# Side-chain substitutions in a minibinder against CcdA

The target is the bacterial cytochrome c biogenesis protein CcdA, or possibly one domain of it: MTSYIEIKTTTGSREQAMIIAQHLVGKKLAACVQILEPITSIYRWKGKVETAQEWLCLIKTQADLFDKAEAAIKKMHSYEIPEIIAVPIVKGSKEYLQWIHEETGNRTKGLKAEY

The starting binder is an 82-residue minibinder: NEQDEDGAGQKTPRGRRRQQAVILKVLGELLEESPPEDFQSVLELMEEIVRRAESGESDFLTPEGVAEAKRLIAQLRAKMAQ

Predicted complex (target, then binder):
């Protein structure tokens, strides 16, 4: 059974979020990337509490693509330790999940295991 | 004030690499690696990045960075004309 996830990552600029989104969708590592307008992040780093404005990306894909998506995000990200986490999509509409499946993964769908 | 923006002029919430350099590198890779059916969306991405920099909505690109992004746009448009 195919499992689906939403990957979350935050960037220090909207432009970073946009290039990540373009790459993931273009390489079929994600079916969709939603970019939220800026959030405020408050966190501890090297003993100090810091505040930053960030852009949150919500990335819809298949669970087995996480490692490839993570590698791509790290390559494009400006942070040394980027936030890259996944949450399972426990339920979704059948047609929407099917769409995620069809728009992600490999180019071998035409050579397919289904009939 | 043409200093390196890597960590020096911005907060570094988990250590930062230079944002402009990463963005321009990935735009170059998109130009080289995207299939023709994606060219229009890549063009729109590049143009939006330049638009935001020129309007002042974004300030992470230097004038040289904007010029480089414009050169990439010109190259993509030339590929689209083929």
């Amino acid at each position: 059974m195919t499992s689906y996830i939403e990957i979350k990552t935050t960037t220090g600029s909207r432009e970073q979020a946009m290039i990540i989104a373009q790459h993931l969708v273009g390489k079929k590592l994600a079916a969709c990337v939603q970019i939220l307008e800026p959030i405020t992040s408050i966190y501890r780093w090297k003993g100090k509490v810091e505040t930053a404005q960030e852009w949150l990306c919500l990335i819809k894909t298949q669970a087995d693509l996480f490692d490839k998506a993570e590698a791509a995000i790290k390559k494009m990200h400006s942070y040394e330790i980027p936030e890259i986490i996944a949450v399972p999509i426990v339920k979704g509409s059948k047609e929407y999940l099917q769409w995620i499946h069809e728009e992600t993964g490999n180019r071998t769908k035409g050579l397919k295991a289904e009939y | 004030n043409e200093q390196d923006e890597d960590g020096a002029g911005q907060k570094t919430p988990r250590g930062r690499r230079r944002q402009q350099a990463v963005i321009l590198k990935v735009l170059g890779e998109l130009l080289e690696e995207s299939p023709p059916e994606d060219f229009q969306s890549v063009l729109e991405l590049m143009e939006e990045i330049v638009r935001r920099a020129e309007s002042g909505e974004s300030d992470f690109l230097t004038p040289e960075g904007v010029a480089e992004a414009k050169r990439l746009i010109a190259q993509l448009r030339a590929k689209m004309a083929q």

Two binder helices lie against a helical face of the target. There, the target offers nonpolar Met18, Ile19 and Met76, polar Gln22, and charged Arg14, Glu15 and Lys27. The binder's long N-terminal loop joins its first helix near a second target patch, which includes Tyr43, Trp45, Glu54 and the loop around Ser78 and Tyr79.

Every structure and every change in binding described here is computed, not measured. Each candidate is compared with the parent sequence, meaning the best design up to that point.

1. Leu45Arg replaces a leucine in the binder's second helix that rests against target Met18, Ile19 and Gln22. Carrying it, the binder is predicted to bind worse than the parent sequence, which stays. No reliable bound structure emerges, but a long, charged side chain probably fits poorly against this largely nonpolar spot.

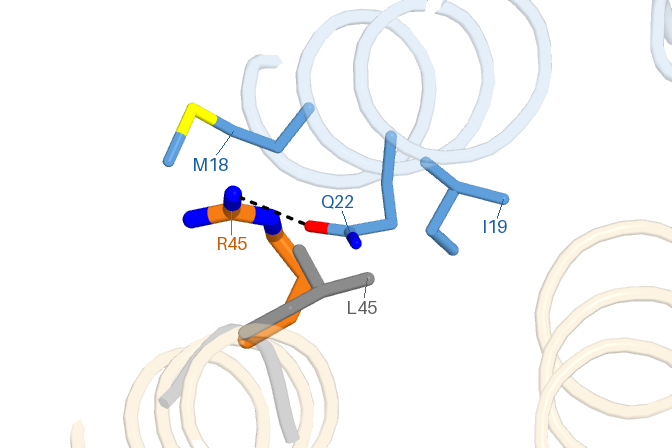
Leu45Arg, with the old side chain in gray, the new one in orange, and target Met18, Ile19 and Gln22 in blue. Here and below, any dashes link polar atoms that lie close in one sampled model; the text counts only contacts that most of the models share.

2. Glu5Pro changes an N-terminal loop residue that has no lasting contact with the target. In the prediction, this variant seems to bind about as strongly as the parent sequence, and it is not kept. Proline finds no partner either. The binder shifts and brings its Gln19 against target Ser78, to no evident benefit.

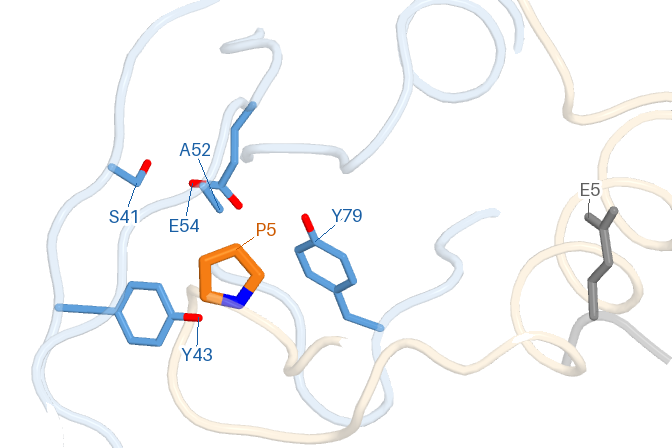
Glu5Pro, with the old binder overlaid on the new pose, near target Tyr43, Glu54 and Tyr79.

3. Asp4Pro alters the neighboring loop residue, which also lacks a steady partner. If it is introduced, binding is expected to stay about the same, so the parent sequence stands. The binder moves, but the proline remains unengaged.

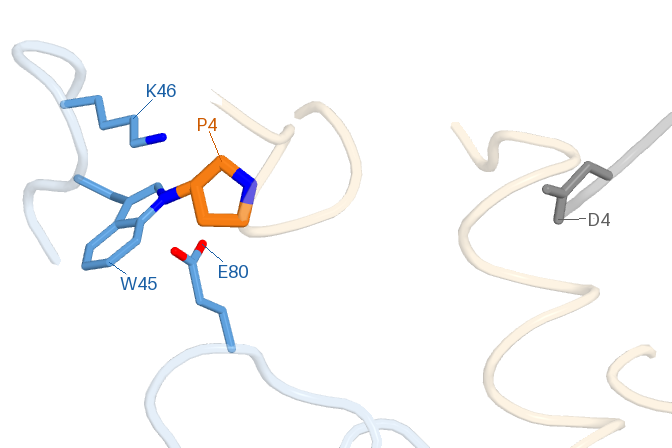
Asp4Pro in overlay, with target Trp45, Lys46 and Glu80.

4. Ile23Asn+Leu45Tyr changes both helices. Binder Ile23 touches target Glu15, while Leu45 meets target Met18, Ile19 and Gln22. The prediction is that this candidate may well bind less tightly than the parent sequence, and it is dropped. Its placement on the target is uncertain. Lost nonpolar packing at position 23 or crowding at 45 could each be responsible.

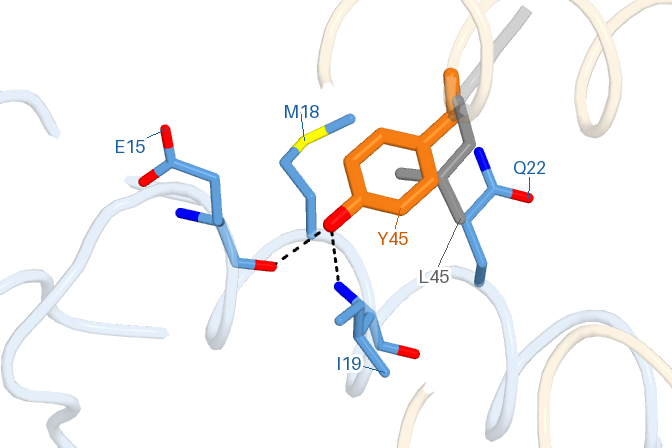
Leu45Tyr beside target Glu15, Met18, Ile19 and Gln22.

5. Arg14Gln removes a first-helix arginine that forms a salt bridge with target Glu54, leans on target Tyr79 and Ile81, and shares backbone hydrogen bonds with target Glu80 and Ile81. With glutamine in place, modelled binding is plausibly unchanged, and the parent sequence stays. The binder repositions, leaving Gln14 without a regular contact. The arginine's many interactions apparently matter less than they seem to.

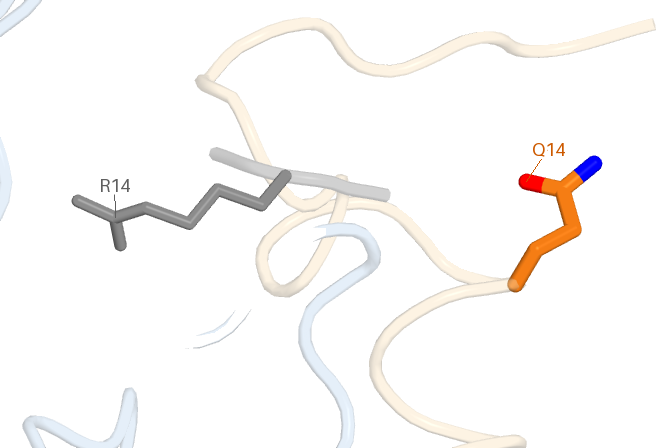
Binder substitution Arg14Gln, with the old binder overlaid on the new pose.

6. Arg14Met swaps the same arginine, with its bridge to target Glu54, for a nonpolar residue. Carrying it, the binder is computed to bind like the parent sequence, so arginine remains. In a shifted pose, Met14 touches target Ser78, and binder Gln10 and Lys11 reach target Tyr43 and Tyr79. However, contacts from binder Gln19 to target Ser13 and from Leu45 to target Ile19 disappear, and binder Lys25 nears the like-charged target Lys75. Gains and losses may cancel.

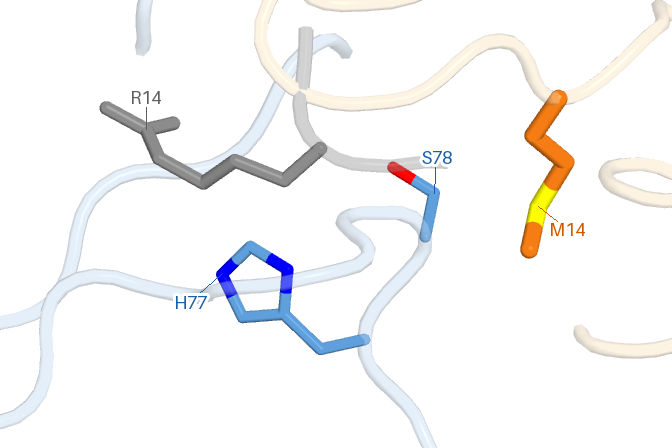
Arg14Met in overlay, with target His77 and Ser78.

7. Val22Ile enlarges a first-helix residue that sits against target Met76. This variant seems, in the model, to bind more strongly, and it becomes the parent sequence. The binder adjusts so that Ile22 touches both Met76 and Ser78 of the target. The extra carbon probably fills spare room while preserving valine's branched, nonpolar character.

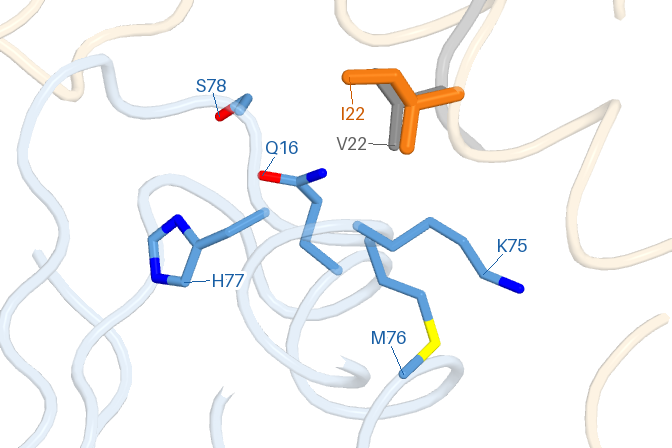
Val22Ile among target Gln16, Lys75, Met76, His77 and Ser78.

8. Leu45Thr shortens the second-helix leucine, which now contacts target Met18 and Gln22. If it is introduced, binding is predicted to improve, and the substitution is carried forward. Threonine still touches Met18 and adds a hydrogen bond to Gln22. Given the arginine and tyrosine candidates, this position appears to suit a compact side chain, with polarity welcome where it finds a partner.

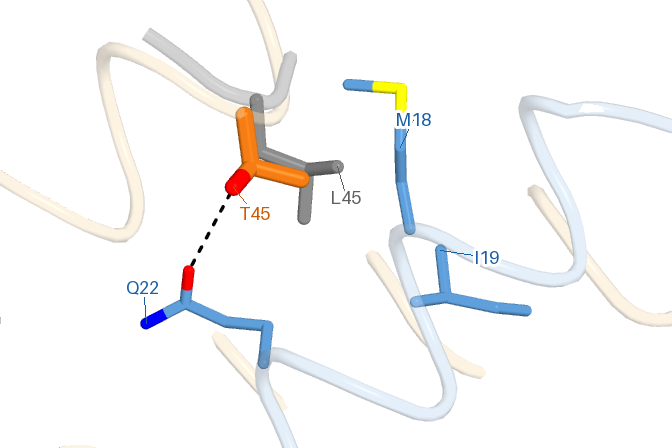
Leu45Thr beside target Met18, Ile19 and Gln22.

9. Arg18Asn+Ile23Tyr alters two first-helix residues. Arg18 hydrogen-bonds to the backbone of target Ser78, and Ile23 lies against target Glu15 and Ile19. By the computation, this candidate may well bind far less tightly than the parent sequence, and it is discarded. No dependable complex is predicted. Asparagine may be too short to reach, or tyrosine too large to fit, but their effects cannot be separated.

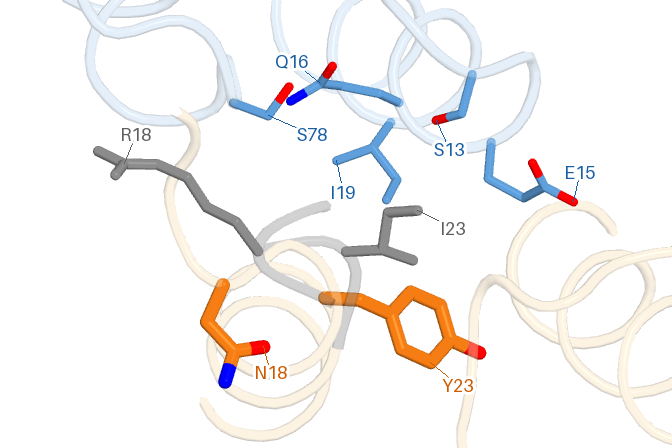
Arg18Asn+Ile23Tyr with target Ser13, Glu15, Gln16, Ile19 and Ser78.

10. Gln19Glu+Ser41Ala changes a hydrogen-bonding residue in each binder helix: Gln19 pairs with target Ser13, and Ser41 with target Gln22. With both in place, predicted binding is plausibly weaker, so neither is kept. Glu19 retains the Ser13 bond, while Ala41 only grazes Gln22. The missing hydroxyl could explain the loss, as could a new negative charge in the vicinity of target Glu15.

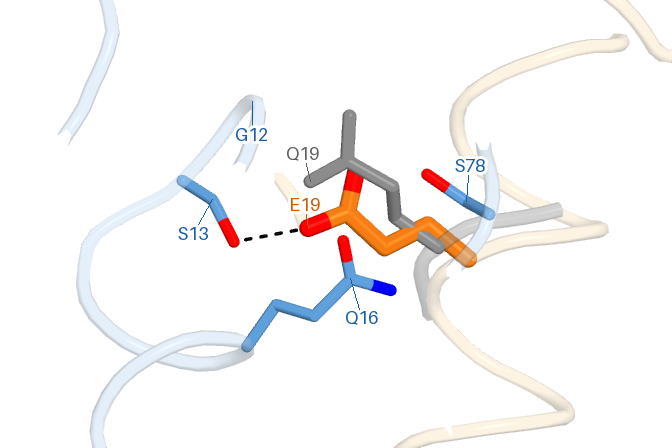
Gln19Glu with target Gly12, Ser13, Gln16 and Ser78.

11. Lys11Ile+Arg52Asp removes two positive charges. In the binder's loop, Lys11 touches target Tyr43 and Tyr79 and pairs with target Glu54. In the second helix, Arg52 bridges to target Glu15 while lying against the like-charged target Arg14. Carrying both substitutions, the binder is predicted to bind worse, and the parent sequence stays. As the pose shifts, Ile11 just brushes target Gly12, and binder Gln19 gains a hydrogen bond to target Gln16. Asp52 now pairs with target Arg14 but sits near Glu15, exchanging one repulsion for another. That may be a poor trade, though the loop change could also contribute.

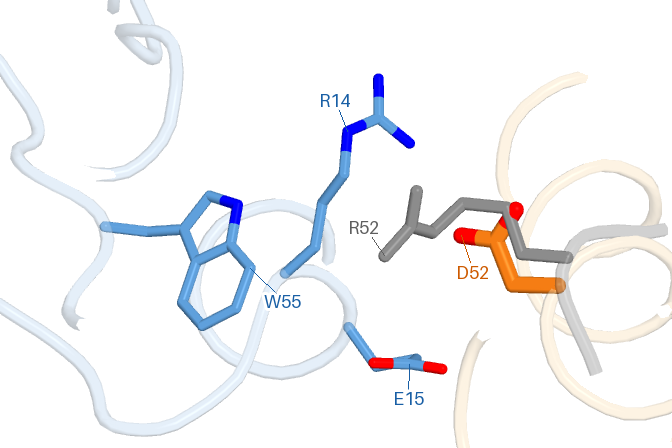
Arg52Asp with target Arg14, Glu15 and Trp55.

12. Gln10Leu+Lys11Ser replaces the same lysine and its loop neighbor, which rests on target Trp45. The modelled variant seems to bind about as strongly as the parent sequence and is set aside. The binder shifts, Leu10 meets target Gly12, and Ser11 holds no contact. The lysine's salt bridge therefore looks dispensable, which casts suspicion on Arg52Asp in the previous candidate without proving the case.

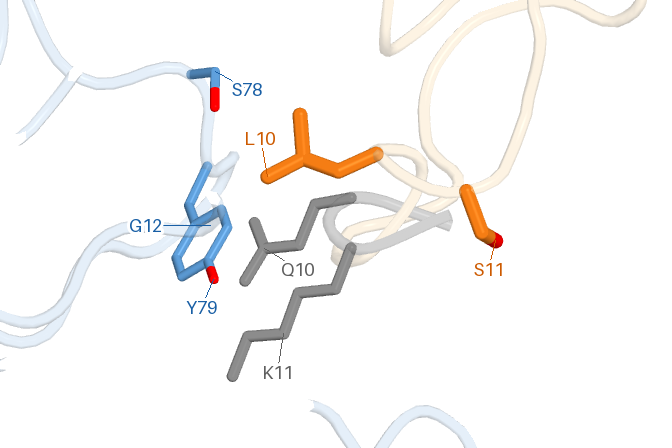
Gln10Leu+Lys11Ser in overlay, with target Gly12, Ser78 and Tyr79.

13. Glu33Tyr+Ser41Lys changes the first helix's salt bridge partner for target Lys27 and the second helix's hydrogen bond partner for target Gln22. Predictions suggest this candidate may well bind far less tightly than the parent sequence, and it is dropped. It cannot be placed reliably on the target. Tyrosine gives up the complementary charge, and lysine may be too long for the serine's space, so either could be costly.

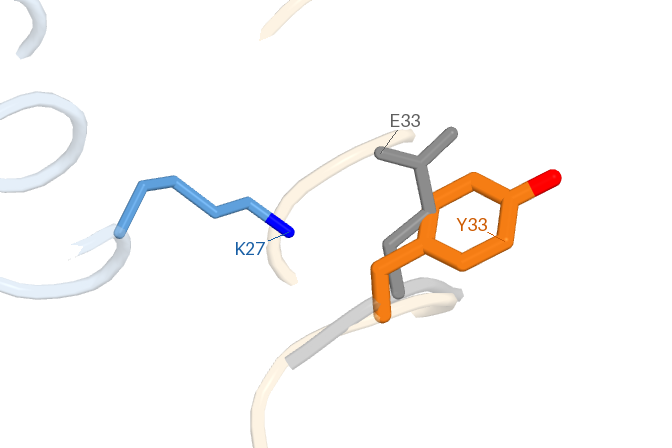
Glu33Tyr beside target Lys27.

14. Asp4Pro returns, now in a parent sequence containing Ile22 and Thr45, where Asp4 still has no consistent target contact. With proline in place, computed binding is plausibly the same, and aspartate stays. Once again proline does not engage the target, and stiffening this spot appears to offer little.

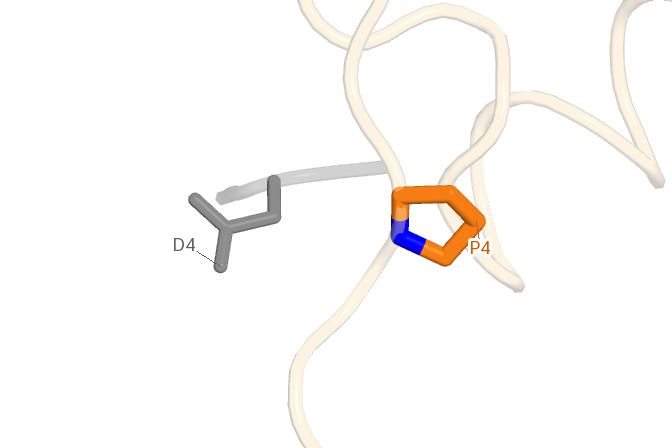
Asp4Pro, with the old binder overlaid on the new pose.

15. Gln10Glu+Lys11Gly revisits the loop pair that contacts target Trp45, Tyr43, Tyr79 and Glu54. Carrying these substitutions, the binder is expected to bind like the parent sequence, which is retained. The pose moves, and neither new residue keeps hold of the target. This is further evidence that the side chains at 10 and 11 add little overall.

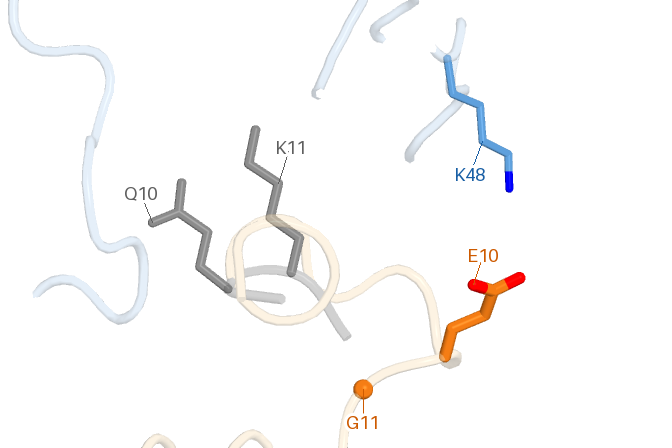
Gln10Glu+Lys11Gly in overlay, with target Lys48.

16. Lys25Arg+Phe60Val changes a first-helix lysine with no steady partner and a phenylalanine, in the loop after the second helix, that leans on target Ser13. In the prediction, this variant seems to bind far more strongly, and both substitutions join the parent sequence. Arg25 hydrogen-bonds to the backbone of target Lys75, while Val60 lightly touches target Ser13 and Glu15. Arginine's reach and hydrogen bond donors suit a backbone carbonyl, and removing the ring may ease the fit. Neither change can be credited alone.

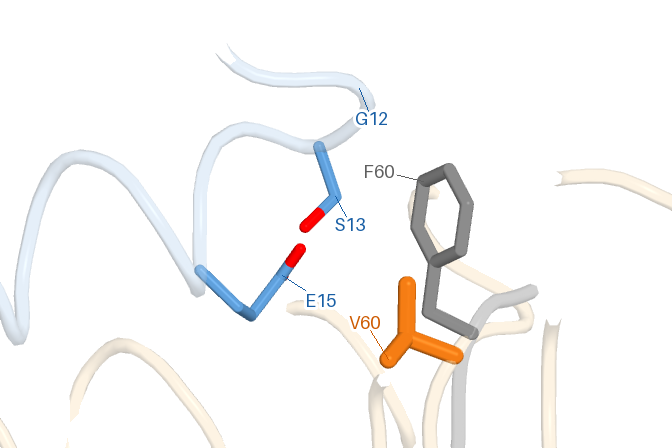
Phe60Val with target Gly12, Ser13 and Glu15.

17. Glu5Pro+Asp6His alters the N-terminal loop, where Glu5 is unengaged and Asp6 only skims target Glu80. If both are introduced, binding is predicted to improve, and they are carried forward. Pro5 rests on target Trp45. His6 nestles against target Tyr43, Glu54 and Glu83, hydrogen-bonding to Glu54 and, through its backbone, to target Tyr79. Binder Asp4 also gains a hydrogen bond to Tyr43 and touches both Tyr43 and Trp45. Since Glu5Pro alone makes little difference in an earlier parent sequence, histidine may anchor the loop, with proline helping once it is in position.

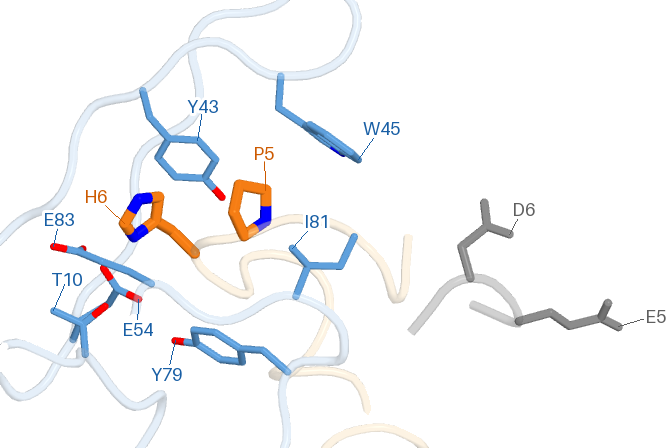
Glu5Pro+Asp6His in overlay, with target Tyr43, Trp45, Glu54, Tyr79 and Glu83.

18. Pro5Asn+Glu48Ala replaces the proline on target Trp45 and a second-helix glutamate that pairs with target Arg14 and touches target Met18. As modelled, this candidate may well bind less tightly than the parent sequence, and it is not kept. Asn5 still meets Trp45 and Ala48 still meets Met18, but the salt bridge is gone. Binder Asp4 also lets go of target Tyr43 and Trp45, although binder His6 and Gly7 gain backbone hydrogen bonds to target Tyr43 and Tyr79. The lost charge pair, the rearranged loop or both could be responsible.

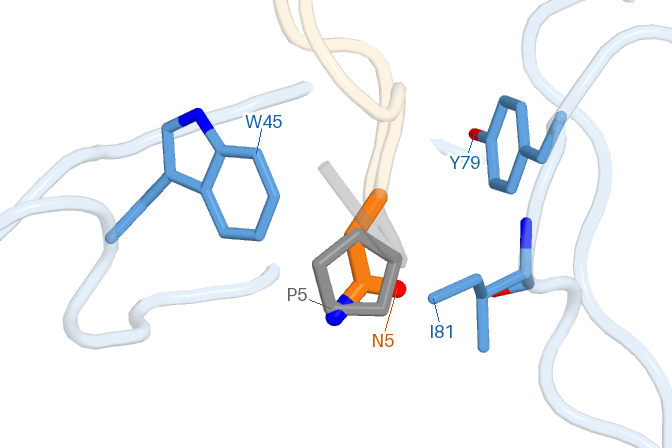
Pro5Asn with target Trp45, Tyr79 and Ile81.

The best design in the series carries Glu5Pro+Asp6His+Val22Ile+Lys25Arg+Leu45Thr+Phe60Val. It is predicted to bind far better than the starting binder, with a confidently modelled interface.

Its sequence is: NEQDPHGAGQKTPRGRRRQQAIILRVLGELLEESPPEDFQSVLETMEEIVRRAESGESDVLTPEGVAEAKRLIAQLRAKMAQ

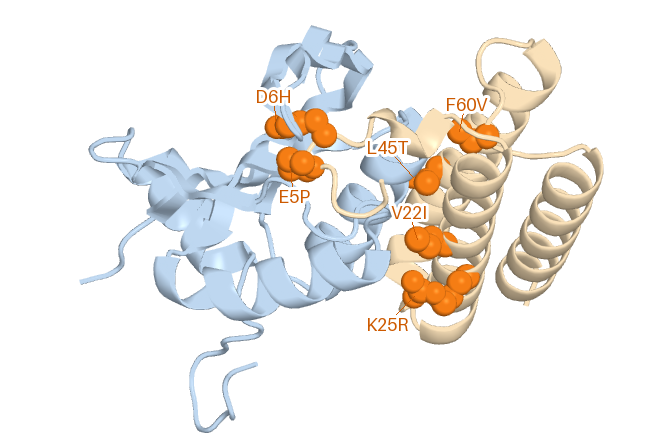
The whole final complex, with the target in pale blue, the binder in pale orange, and side chains that differ from the start as orange spheres.

So what does this target want? On the binder's first helix, the predictions favor branched, nonpolar side chains: isoleucine at 22 against target Met76 and Ser78, with Ile23, Val26 and Leu27 covering target Ile19. On the second helix, they favor small hydroxyl-bearing residues at 41 and 45, both hydrogen-bonding to target Gln22. Around this center, binder Glu33, Glu48 and Arg52 complement target Lys27, Arg14 and Glu15, while binder Arg18 and Arg25 reach the target's backbone. Valine at 60 is favored alongside Arg25, and Pro5 with His6 settles the loop onto target Trp45 and Tyr43. Among these preferences, only those at 22 and 45 rest on single substitutions.

The predictions disfavor a long, charged residue at binder position 45. From paired substitutions, they also caution against bulk at 41 or 45, a polar or aromatic replacement for Ile23, and the removal of helix salt bridges or hydrogen bonds. Binder positions 10, 11 and 14 can give up contacts with little predicted cost, so a well-connected residue is not necessarily one that carries the interface.